The target is an endonuclease from Gammaproteobacteria.

Target sequence: MWSVYLIRTARDQLYCGVTTDVNRRFEEHQSSPRGAKYLKGKGPLSLVWSHSVGDKRTAMQLEYRIKRLTKARKEQLILQSDKDSQLLWSLLD

Starting binder sequence: QSESEKYIRFTITGKDGKTFRLLVNKKTGALKEERAAASNAEELTEAKIKALKRLIKKAKSKKVKKNLKAYLKMYKKRLKKLKNQ

Predicted starting complex, target first:
Amino acid sequence: MWSVYLIRTARDQLYCGVTTDVNRRFEEHQSSPRGAKYLKGKGPLSLVWSHSVGDKRTAMQLEYRIKRLTKARKEQLILQSDKDSQLLWSLLD
Amino acid sequence: QSESEKYIRFTITGKDGKTFRLLVNKKTGALKEERAAASNAEELTEAKIKALKRLIKKAKSKKVKKNLKAYLKMYKKRLKKLKNQ
């Protein structure tokens, strides 16, 4: 089971990633050399949104589409319920 | 169970009766956010600021308190941006 997620940096930037374990990956970003290079030195980080999306191909497609969204559109993902994220699934249309 | 032991949970009830939660790592002060749908970004940000102020008062660790203050500073700045849109 793959998930997409958003992390907010101290400067209010949003980072999108995919993982099979959101809690482990967030901990890695916070405190491990395994964390994303982009996020190094940009703490404190917050995990502000995640959504289960199924297989790896779907997760990677959604990651690509989310990364291309404006900040405002990423913020809309954060405002939606994870149960009814119509914006998220529309990105695959 | 081990995730709940790592985090202090602070629950906020929105205007529509739905809850959202802030989860603060007890060792690091790292923030996770869990929630139902919110009506708008400005109101959500105001609620986070209020919750962070309360969490700072309760924090016993200097490291956790420092991290929470950094989150508070960031969300205050974000609120100002939202009010200027």

All structures and effects described here are computational predictions, evaluated at the binding interface rather than measured.

## Round 1

The binder first receives Lys32Leu/Arg35Trp/Arg78Asn. In its third strand, Lys32 hydrogen-bonds to the target's Asn23 and packs against Phe26 and Leu47, while Arg35 has no steady contact. Arg78, in its third helix, forms salt bridges with the target's Asp12 and Glu75, despite the like charges of Arg8 and Lys71 nearby.

Predicted binding is much weaker, and the starting design remains the template. The variant cannot be placed reliably on the target. Losing the salt bridges is a plausible cause, but the mutations cannot be separated.

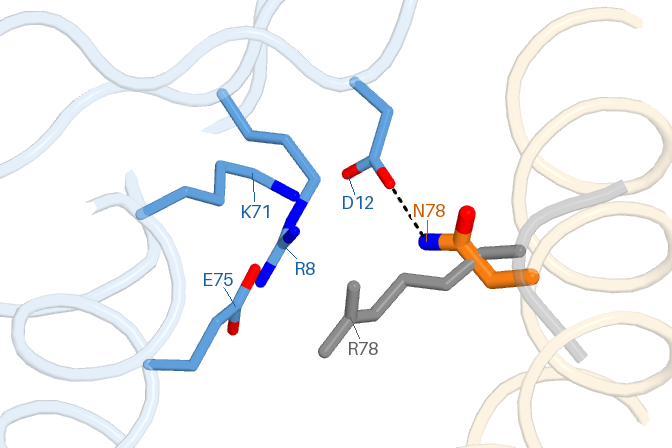
Arg78Asn near target Arg8, Asp12, Lys71 and Glu75, with the old side chain gray, the new one orange and target residues blue. Only one of the repeated predictions is pictured each time, with dashes for its possible hydrogen bonds; the text follows the consensus of the predictions, so the two can differ.

## Round 2

Lys32Ile alone replaces the lysine that touches the target's Asn23, Phe26 and Leu47.

The mutation is predicted to destabilize the complex and is dropped. Isoleucine preserves the hydrophobic packing but cannot hydrogen-bond to Asn23, and the binder's Glu3 lets go of that residue too. These lost polar contacts may account for the cost.

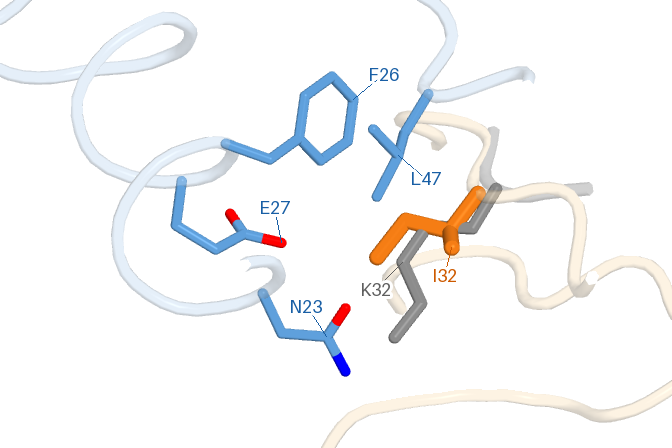
Lys32Ile with target Asn23, Phe26 and Leu47.

## Round 3

Ala30Phe/Lys32Ile/Ala37Arg combines the same mutation with changes at Ala30, a strand residue resting on the target's Phe26, and Ala37, a loop residue grazing its Leu79.

Predicted binding is stronger, and this variant becomes the template. Phe30 spans the target's Phe26, Gln30 and Pro44, and the binder's Asn67 now meets Pro44 as well. Ile32 packs as in round 2, and Arg37 only brushes Leu79. The aromatic ring's broader coverage is the likeliest benefit, although it is not tested alone.

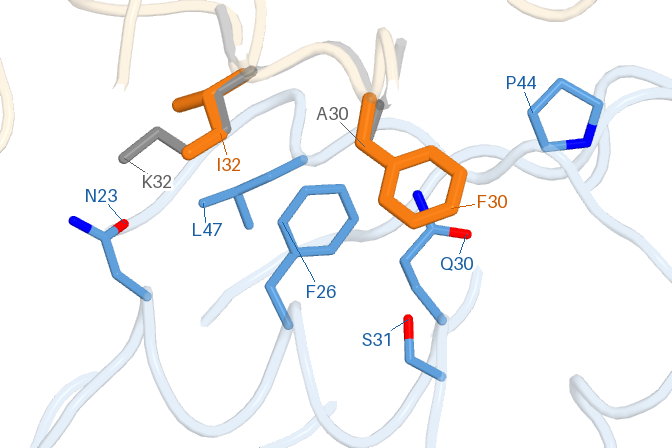
Ala30Phe and Lys32Ile with target Phe26, Gln30, Pro44 and Leu47.

## Round 4

Met74Phe alters a third-helix residue lying against the target's Arg8, Ala10 and Asp12.

The complex is predicted to be strongly destabilized, so methionine stays. Phenylalanine touches the same residues, but the binder's Phe30 and Asn67 lose the target's Pro44, and Glu3 loses its bond to Asn23. A rigid ring may shift the binder where a flexible chain can adapt.

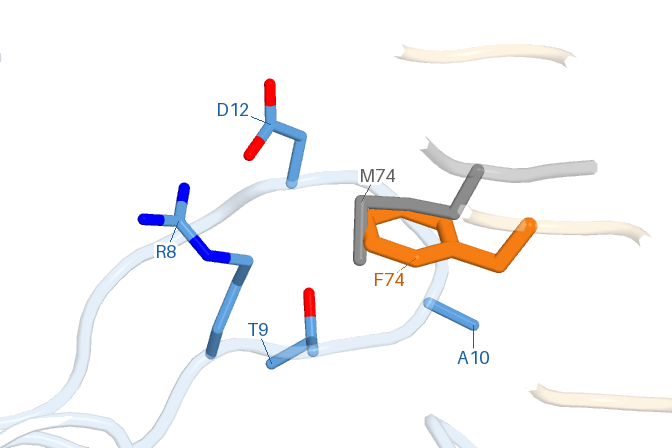
Met74Phe with target Arg8, Ala10 and Asp12.

## Round 5

Glu33Tyr falls in the third strand, where Glu33 makes a backbone hydrogen bond with the target's Leu47 and packs on Val48.

Predicted binding is far weaker, and the template stands. Tyrosine keeps both contacts, and the binder's Tyr71 and Tyr75 gain hydrogen bonds. However, Phe30 leaves the target's Pro44, Leu31 its Ser46 and Glu3 its Asn23, suggesting that the bulky ring disturbs the strand's seating.

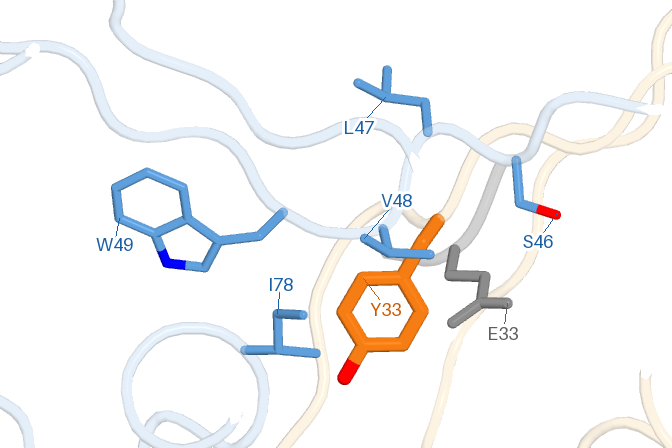
Glu33Tyr with target Ser46, Leu47 and Val48.

## Round 6

Glu33Tyr/Ser39Phe/Lys81Arg repeats that change beside the target's Leu47 and Val48, adding mutations at a loop serine and a third-helix lysine that lack steady contacts.

The set is predicted to destabilize the complex and is discarded. Arg81 gains a salt bridge with the target's Asp12, and Phe39 skims Leu79. Yet binder positions 31 and 33 both lose their backbone bonds to Leu47, and the new ion pair apparently cannot make up for the disrupted strand pairing.

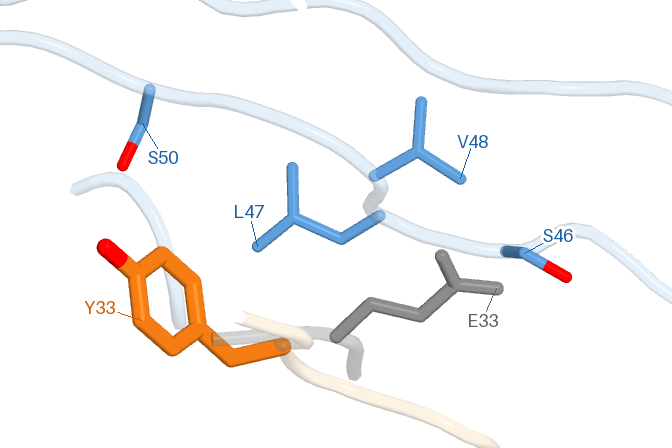
Glu33Tyr with target Ser46, Leu47, Val48 and Ser50.

## Round 7

Lys48Val removes a positive charge in the binder's second helix that sits close to the target's Arg8.

Predicted binding is weaker, so lysine is retained. Val48 makes no steady contact, while the binder's Phe30, Leu31 and Glu3 each lose one. Relieving the repulsion is not enough, perhaps because valine favors helices less than lysine does and unsettles the fold.

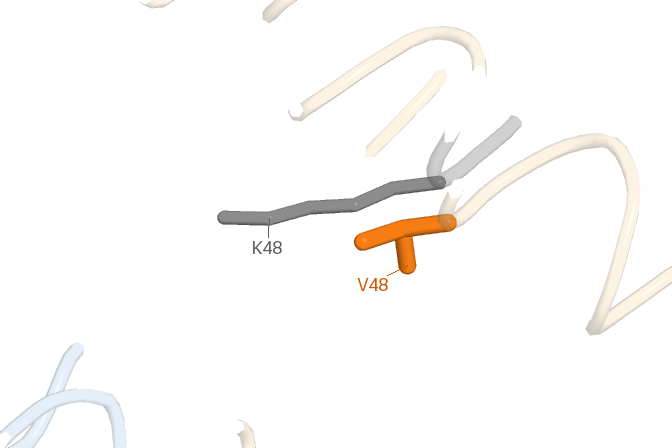
Lys48Val, with no target residue close enough to be drawn.

## Round 8

In Glu33Gln/Arg35Glu/Asn67Thr, the original residues contact the target at Leu47 and Val48, at Ser81 (faintly) and at Pro44, respectively.

Predicted binding is essentially unchanged, and the template is kept. Gln33 preserves the strand pairing and adds a hydrogen bond to the backbone of the target's Val48, while Glu35 stays marginal. Both Thr67 and Phe30 draw away from Pro44, so gains and losses may cancel.

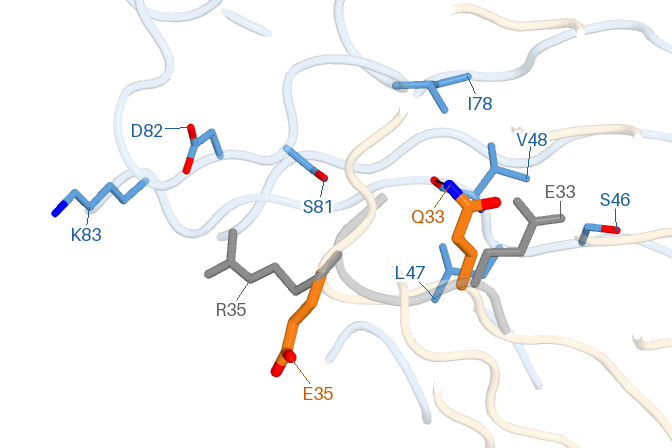
Glu33Gln and Arg35Glu with target Leu47, Val48 and Ser81.

## Round 9

Ser39Phe by itself enlarges a loop residue with no regular partner on the target.

The mutation is predicted neither to stabilize nor to destabilize the complex, and it is not adopted. The ring only grazes the target's Leu79, probably burying too little surface to matter. It is therefore an unlikely cause of the loss in round 6.

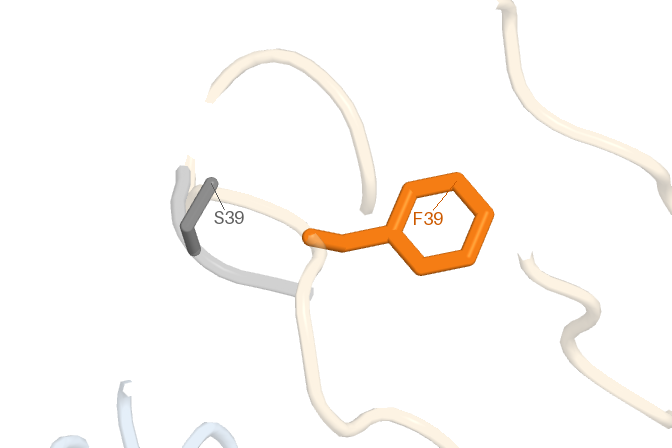
Ser39Phe, with no target residue within drawing range.

## Round 10

Glu33Gln/Asn40Met/Arg78Gln changes the strand residue paired with the target's Leu47, a loop residue brushing Leu79, and the arginine bridging Asp12 and Glu75.

Predicted binding is much weaker, leaving the template in place. No dependable binding position emerges. Since Gln33 is tolerated in round 8, and round 1 also neutralizes Arg78, suspicion falls on the lost charge, though Met40 may contribute.

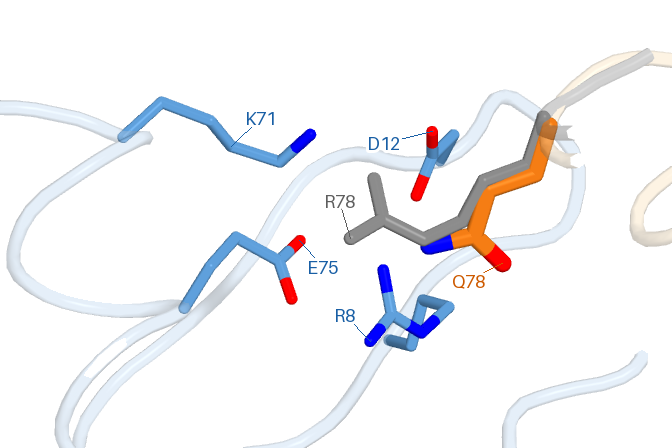
Arg78Gln, laid onto the template's pose, with target Arg8, Asp12, Lys71 and Glu75.

## Round 11

Phe30Arg exchanges the ring covering the target's Phe26, Gln30 and Pro44 for a charged chain.

This is predicted to destabilize the complex severely, and phenylalanine stays. Arginine hydrogen-bonds to and packs on the target's Gln30 but abandons Phe26 and Pro44. A polar bond seems a poor trade for covering this largely hydrophobic patch.

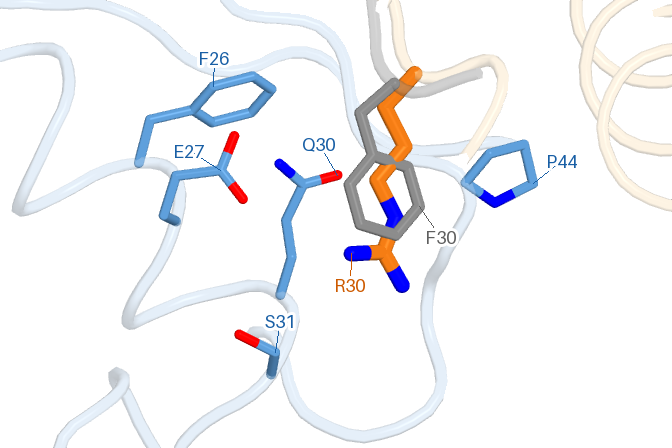
Phe30Arg with target Phe26, Gln30 and Pro44.

## Round 12

Next comes Leu31Tyr/Glu33Ile/Ala41Trp. Leu31 and Glu33 both pair with the backbone of the target's Leu47, packing on Ser46 and Val48 respectively, while second-helix Ala41 lightly touches Leu79.

Predicted binding is far weaker, and none of these is kept. The model finds no convincing arrangement for the complex. Added bulk may crowd the paired strands or the helix, but no single mutation can be blamed.

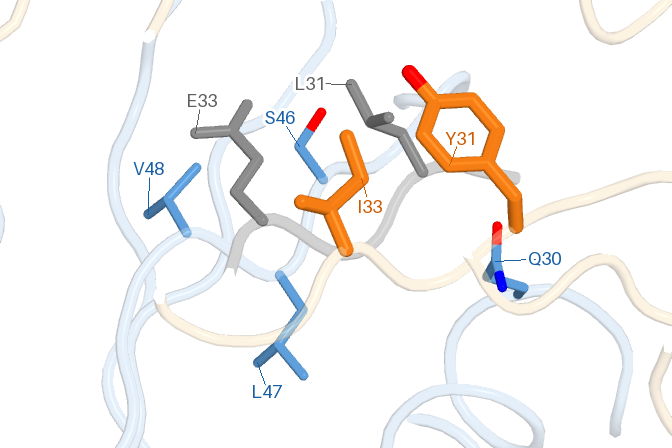
Leu31Tyr and Glu33Ile with target Ser46, Leu47 and Val48.

## Round 13

Ala36Leu alters a loop residue whose backbone hydrogen-bonds to the target's Ser81.

Predicted binding is about the same, so the template carries on. Leucine keeps that bond, which needs no particular side chain, and adds no packing. The binder's Glu3 loses its bond to the target's Asn23 at no evident cost, suggesting that this contact is dispensable.

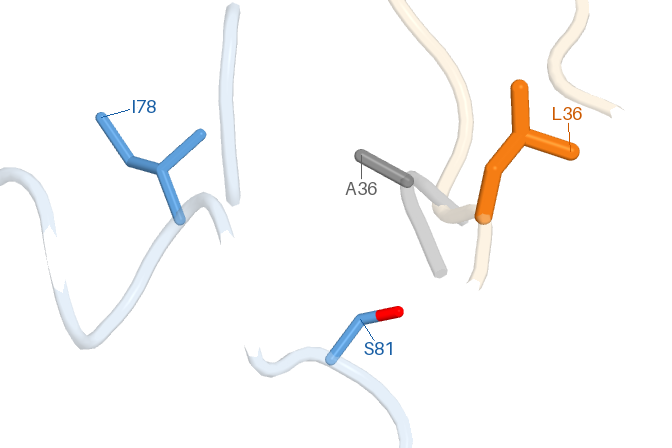
Ala36Leu with target Ile78 and Ser81.

## Round 14

Leu31Val/Arg35Asn/Arg37Lys shortens the leucine that meets the target's Ser46 and Leu47, along with two arginines that skim Ser81 and Leu79.

The predicted stability of the complex hardly moves, and the set is left behind. Val31 keeps the backbone pairing but loses Ser46, and Lys37 remains peripheral. Asn35 packs on the target's Trp49 and bonds to the Ser50 backbone, while the binder's Ala38 bonds to Leu79. These gains may merely offset the losses.

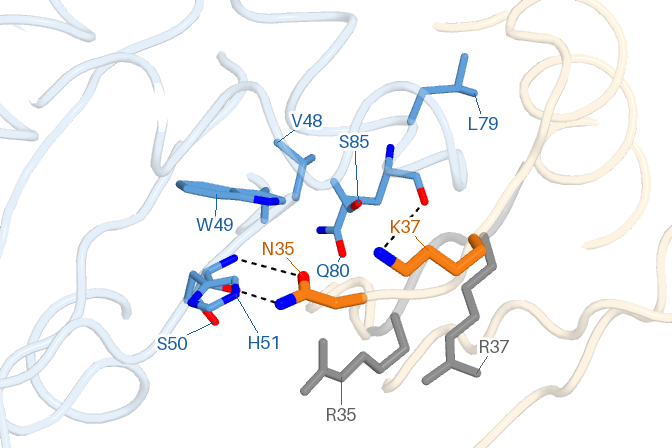
Arg35Asn and Arg37Lys with target Trp49, Ser50, Leu79 and Gln80.

## Round 15

Lys6Arg/Ala41Glu/Tyr75Ser touches all three binder helices. Lys6 and Ala41 graze the target's Glu27 and Leu79, whereas Tyr75 packs on and hydrogen-bonds to its Arg8.

Together they are predicted to destabilize the complex greatly, and the template is unchanged. Neither Arg6 nor Ser75 holds a steady contact, and Glu41 packs on Leu79 but brings a negative charge near the target's Glu75. Both this repulsion and the loss of the tyrosine could contribute.

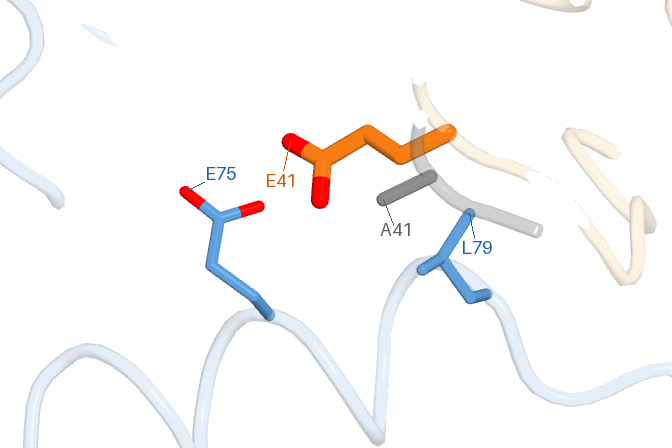
Ala41Glu with target Glu75 and Leu79.

## Round 16

Ala70Val enlarges a small third-helix residue that packs on the target's Pro44.

Predicted binding is stronger, making this the new template. Valine has the same partner, so the gain probably comes from its extra methyl groups fitting more snugly against the proline ring. In this model, the binder's Arg37 also forms a salt bridge with the target's Asp82.

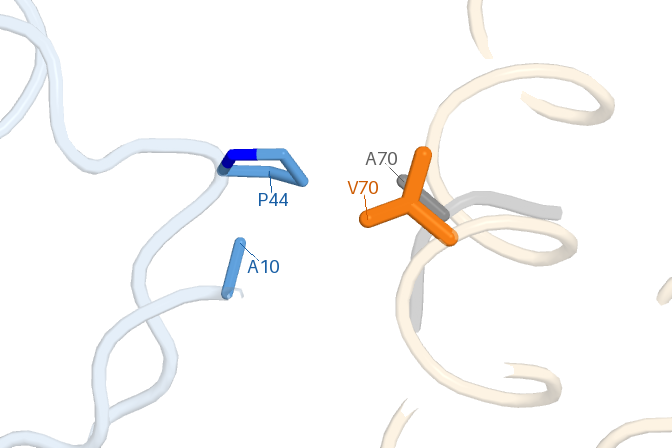
Ala70Val with target Ala10 and Pro44.

## Round 17

Phe30Ile/Ala41Lys/Asn67Gln replaces the ring on the target's Phe26, Gln30 and Pro44, the alanine near Leu79, and the asparagine against Pro44.

Predicted binding is much weaker, and the mutations are set aside. The binder's placement becomes too uncertain to assign contacts. Losing the ring fits the result of round 11, although the other changes may share responsibility.

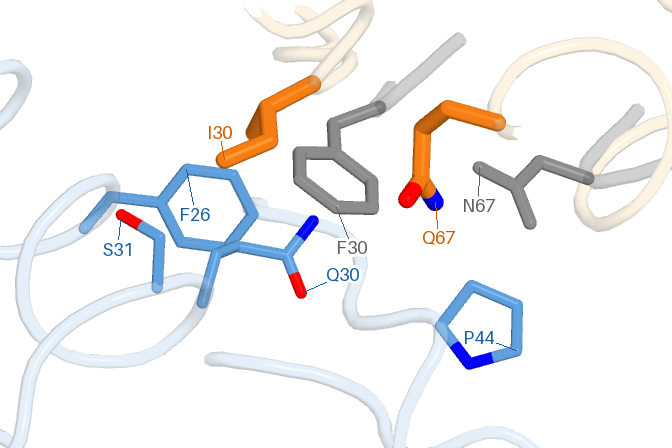
Phe30Ile and Asn67Gln with target Phe26, Gln30 and Pro44.

## Round 18

Phe30Ser/Glu33Ala/Met74Leu alters the side chains that cover the target's Phe26 patch, its Val48, and its Arg8, Ala10 and Asp12, respectively.

A large destabilization is predicted, so the template holds. Ser30 hydrogen-bonds to the target's Glu27 and Gln30, Ala33 retains only its backbone bond, and Leu74 reaches only Ala10. Packing thins at all three sites, and the new polar bonds apparently cannot replace it.

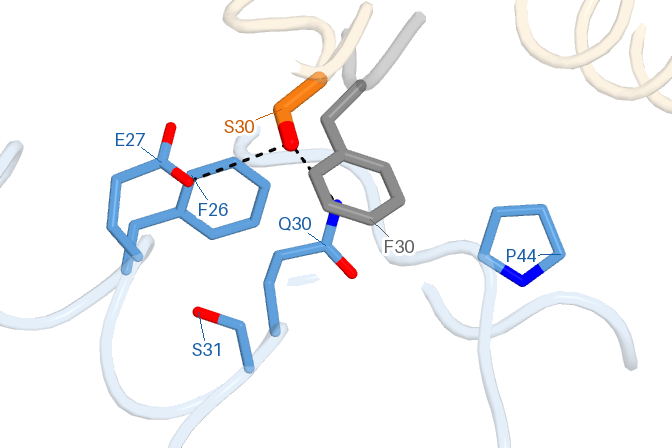
Phe30Ser with target Phe26, Glu27, Gln30 and Pro44.

## Round 19

Ala36His changes a loop alanine that has no steady contact in the current template.

Predicted binding is little changed, and alanine stays. Histidine brushes the target's Gln80, Ser81 and Asp82, while the binder's Arg37 loses its salt bridge with Asp82. As in round 13, this side chain seems to matter little.

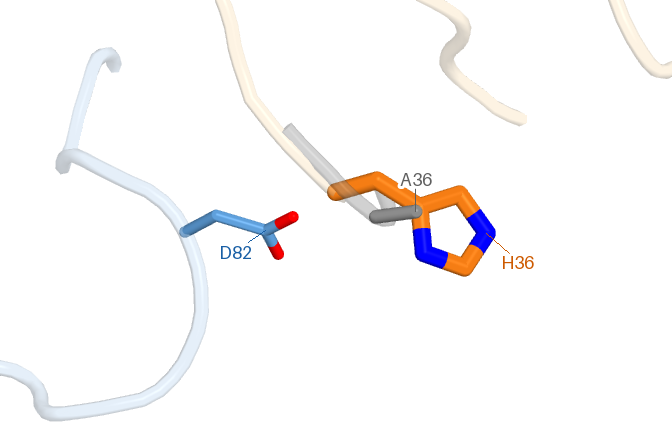
Ala36His with target Asp82.

## What the predictions favor

The best design is the template from round 16, carrying Ala30Phe/Lys32Ile/Ala37Arg/Ala70Val. Its interface is modelled with confidence, and its predicted binding is much stronger than that of the starting design.

Final binder sequence: QSESEKYIRFTITGKDGKTFRLLVNKKTGFLIEERARASNAEELTEAKIKALKRLIKKAKSKKVKKNLKVYLKMYKKRLKKLKNQ

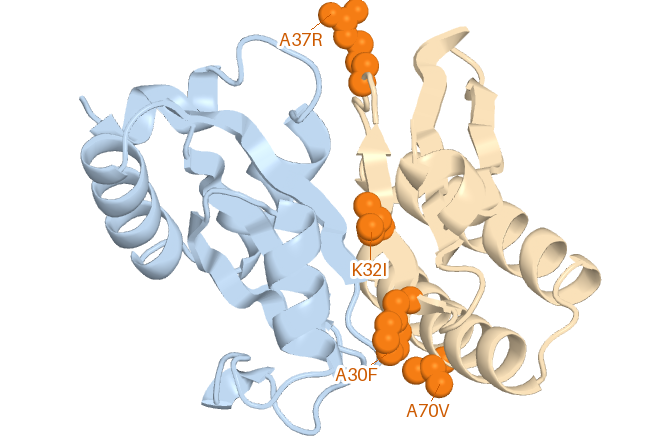
The final complex, with the target pale blue, the binder pale orange and side chains that differ from the start as orange spheres.

The predictions favor a binder whose third strand pairs with the target's Leu47 through the backbones of positions 31 and 33. Beside that pairing, the target's Phe26 and Pro44 reward hydrophobic cover: an aromatic ring at binder position 30 and a compact valine at 70, supported by Tyr71. Ile32 also packs on Phe26, but weakens predicted binding when introduced alone.

On the third helix, the models favor flexible methionine at 74 and, judging from combined mutations, tyrosine at 75 against the target's Arg8 and arginine at 78 between its Asp12 and Glu75. Binder positions 35 to 37 and 39 appear tolerant but offer little. The changes to avoid are polar residues at 30, tyrosine at 33, phenylalanine at 74, valine at 48 and, less certainly, a neutral residue at 78 or a negative charge at 41.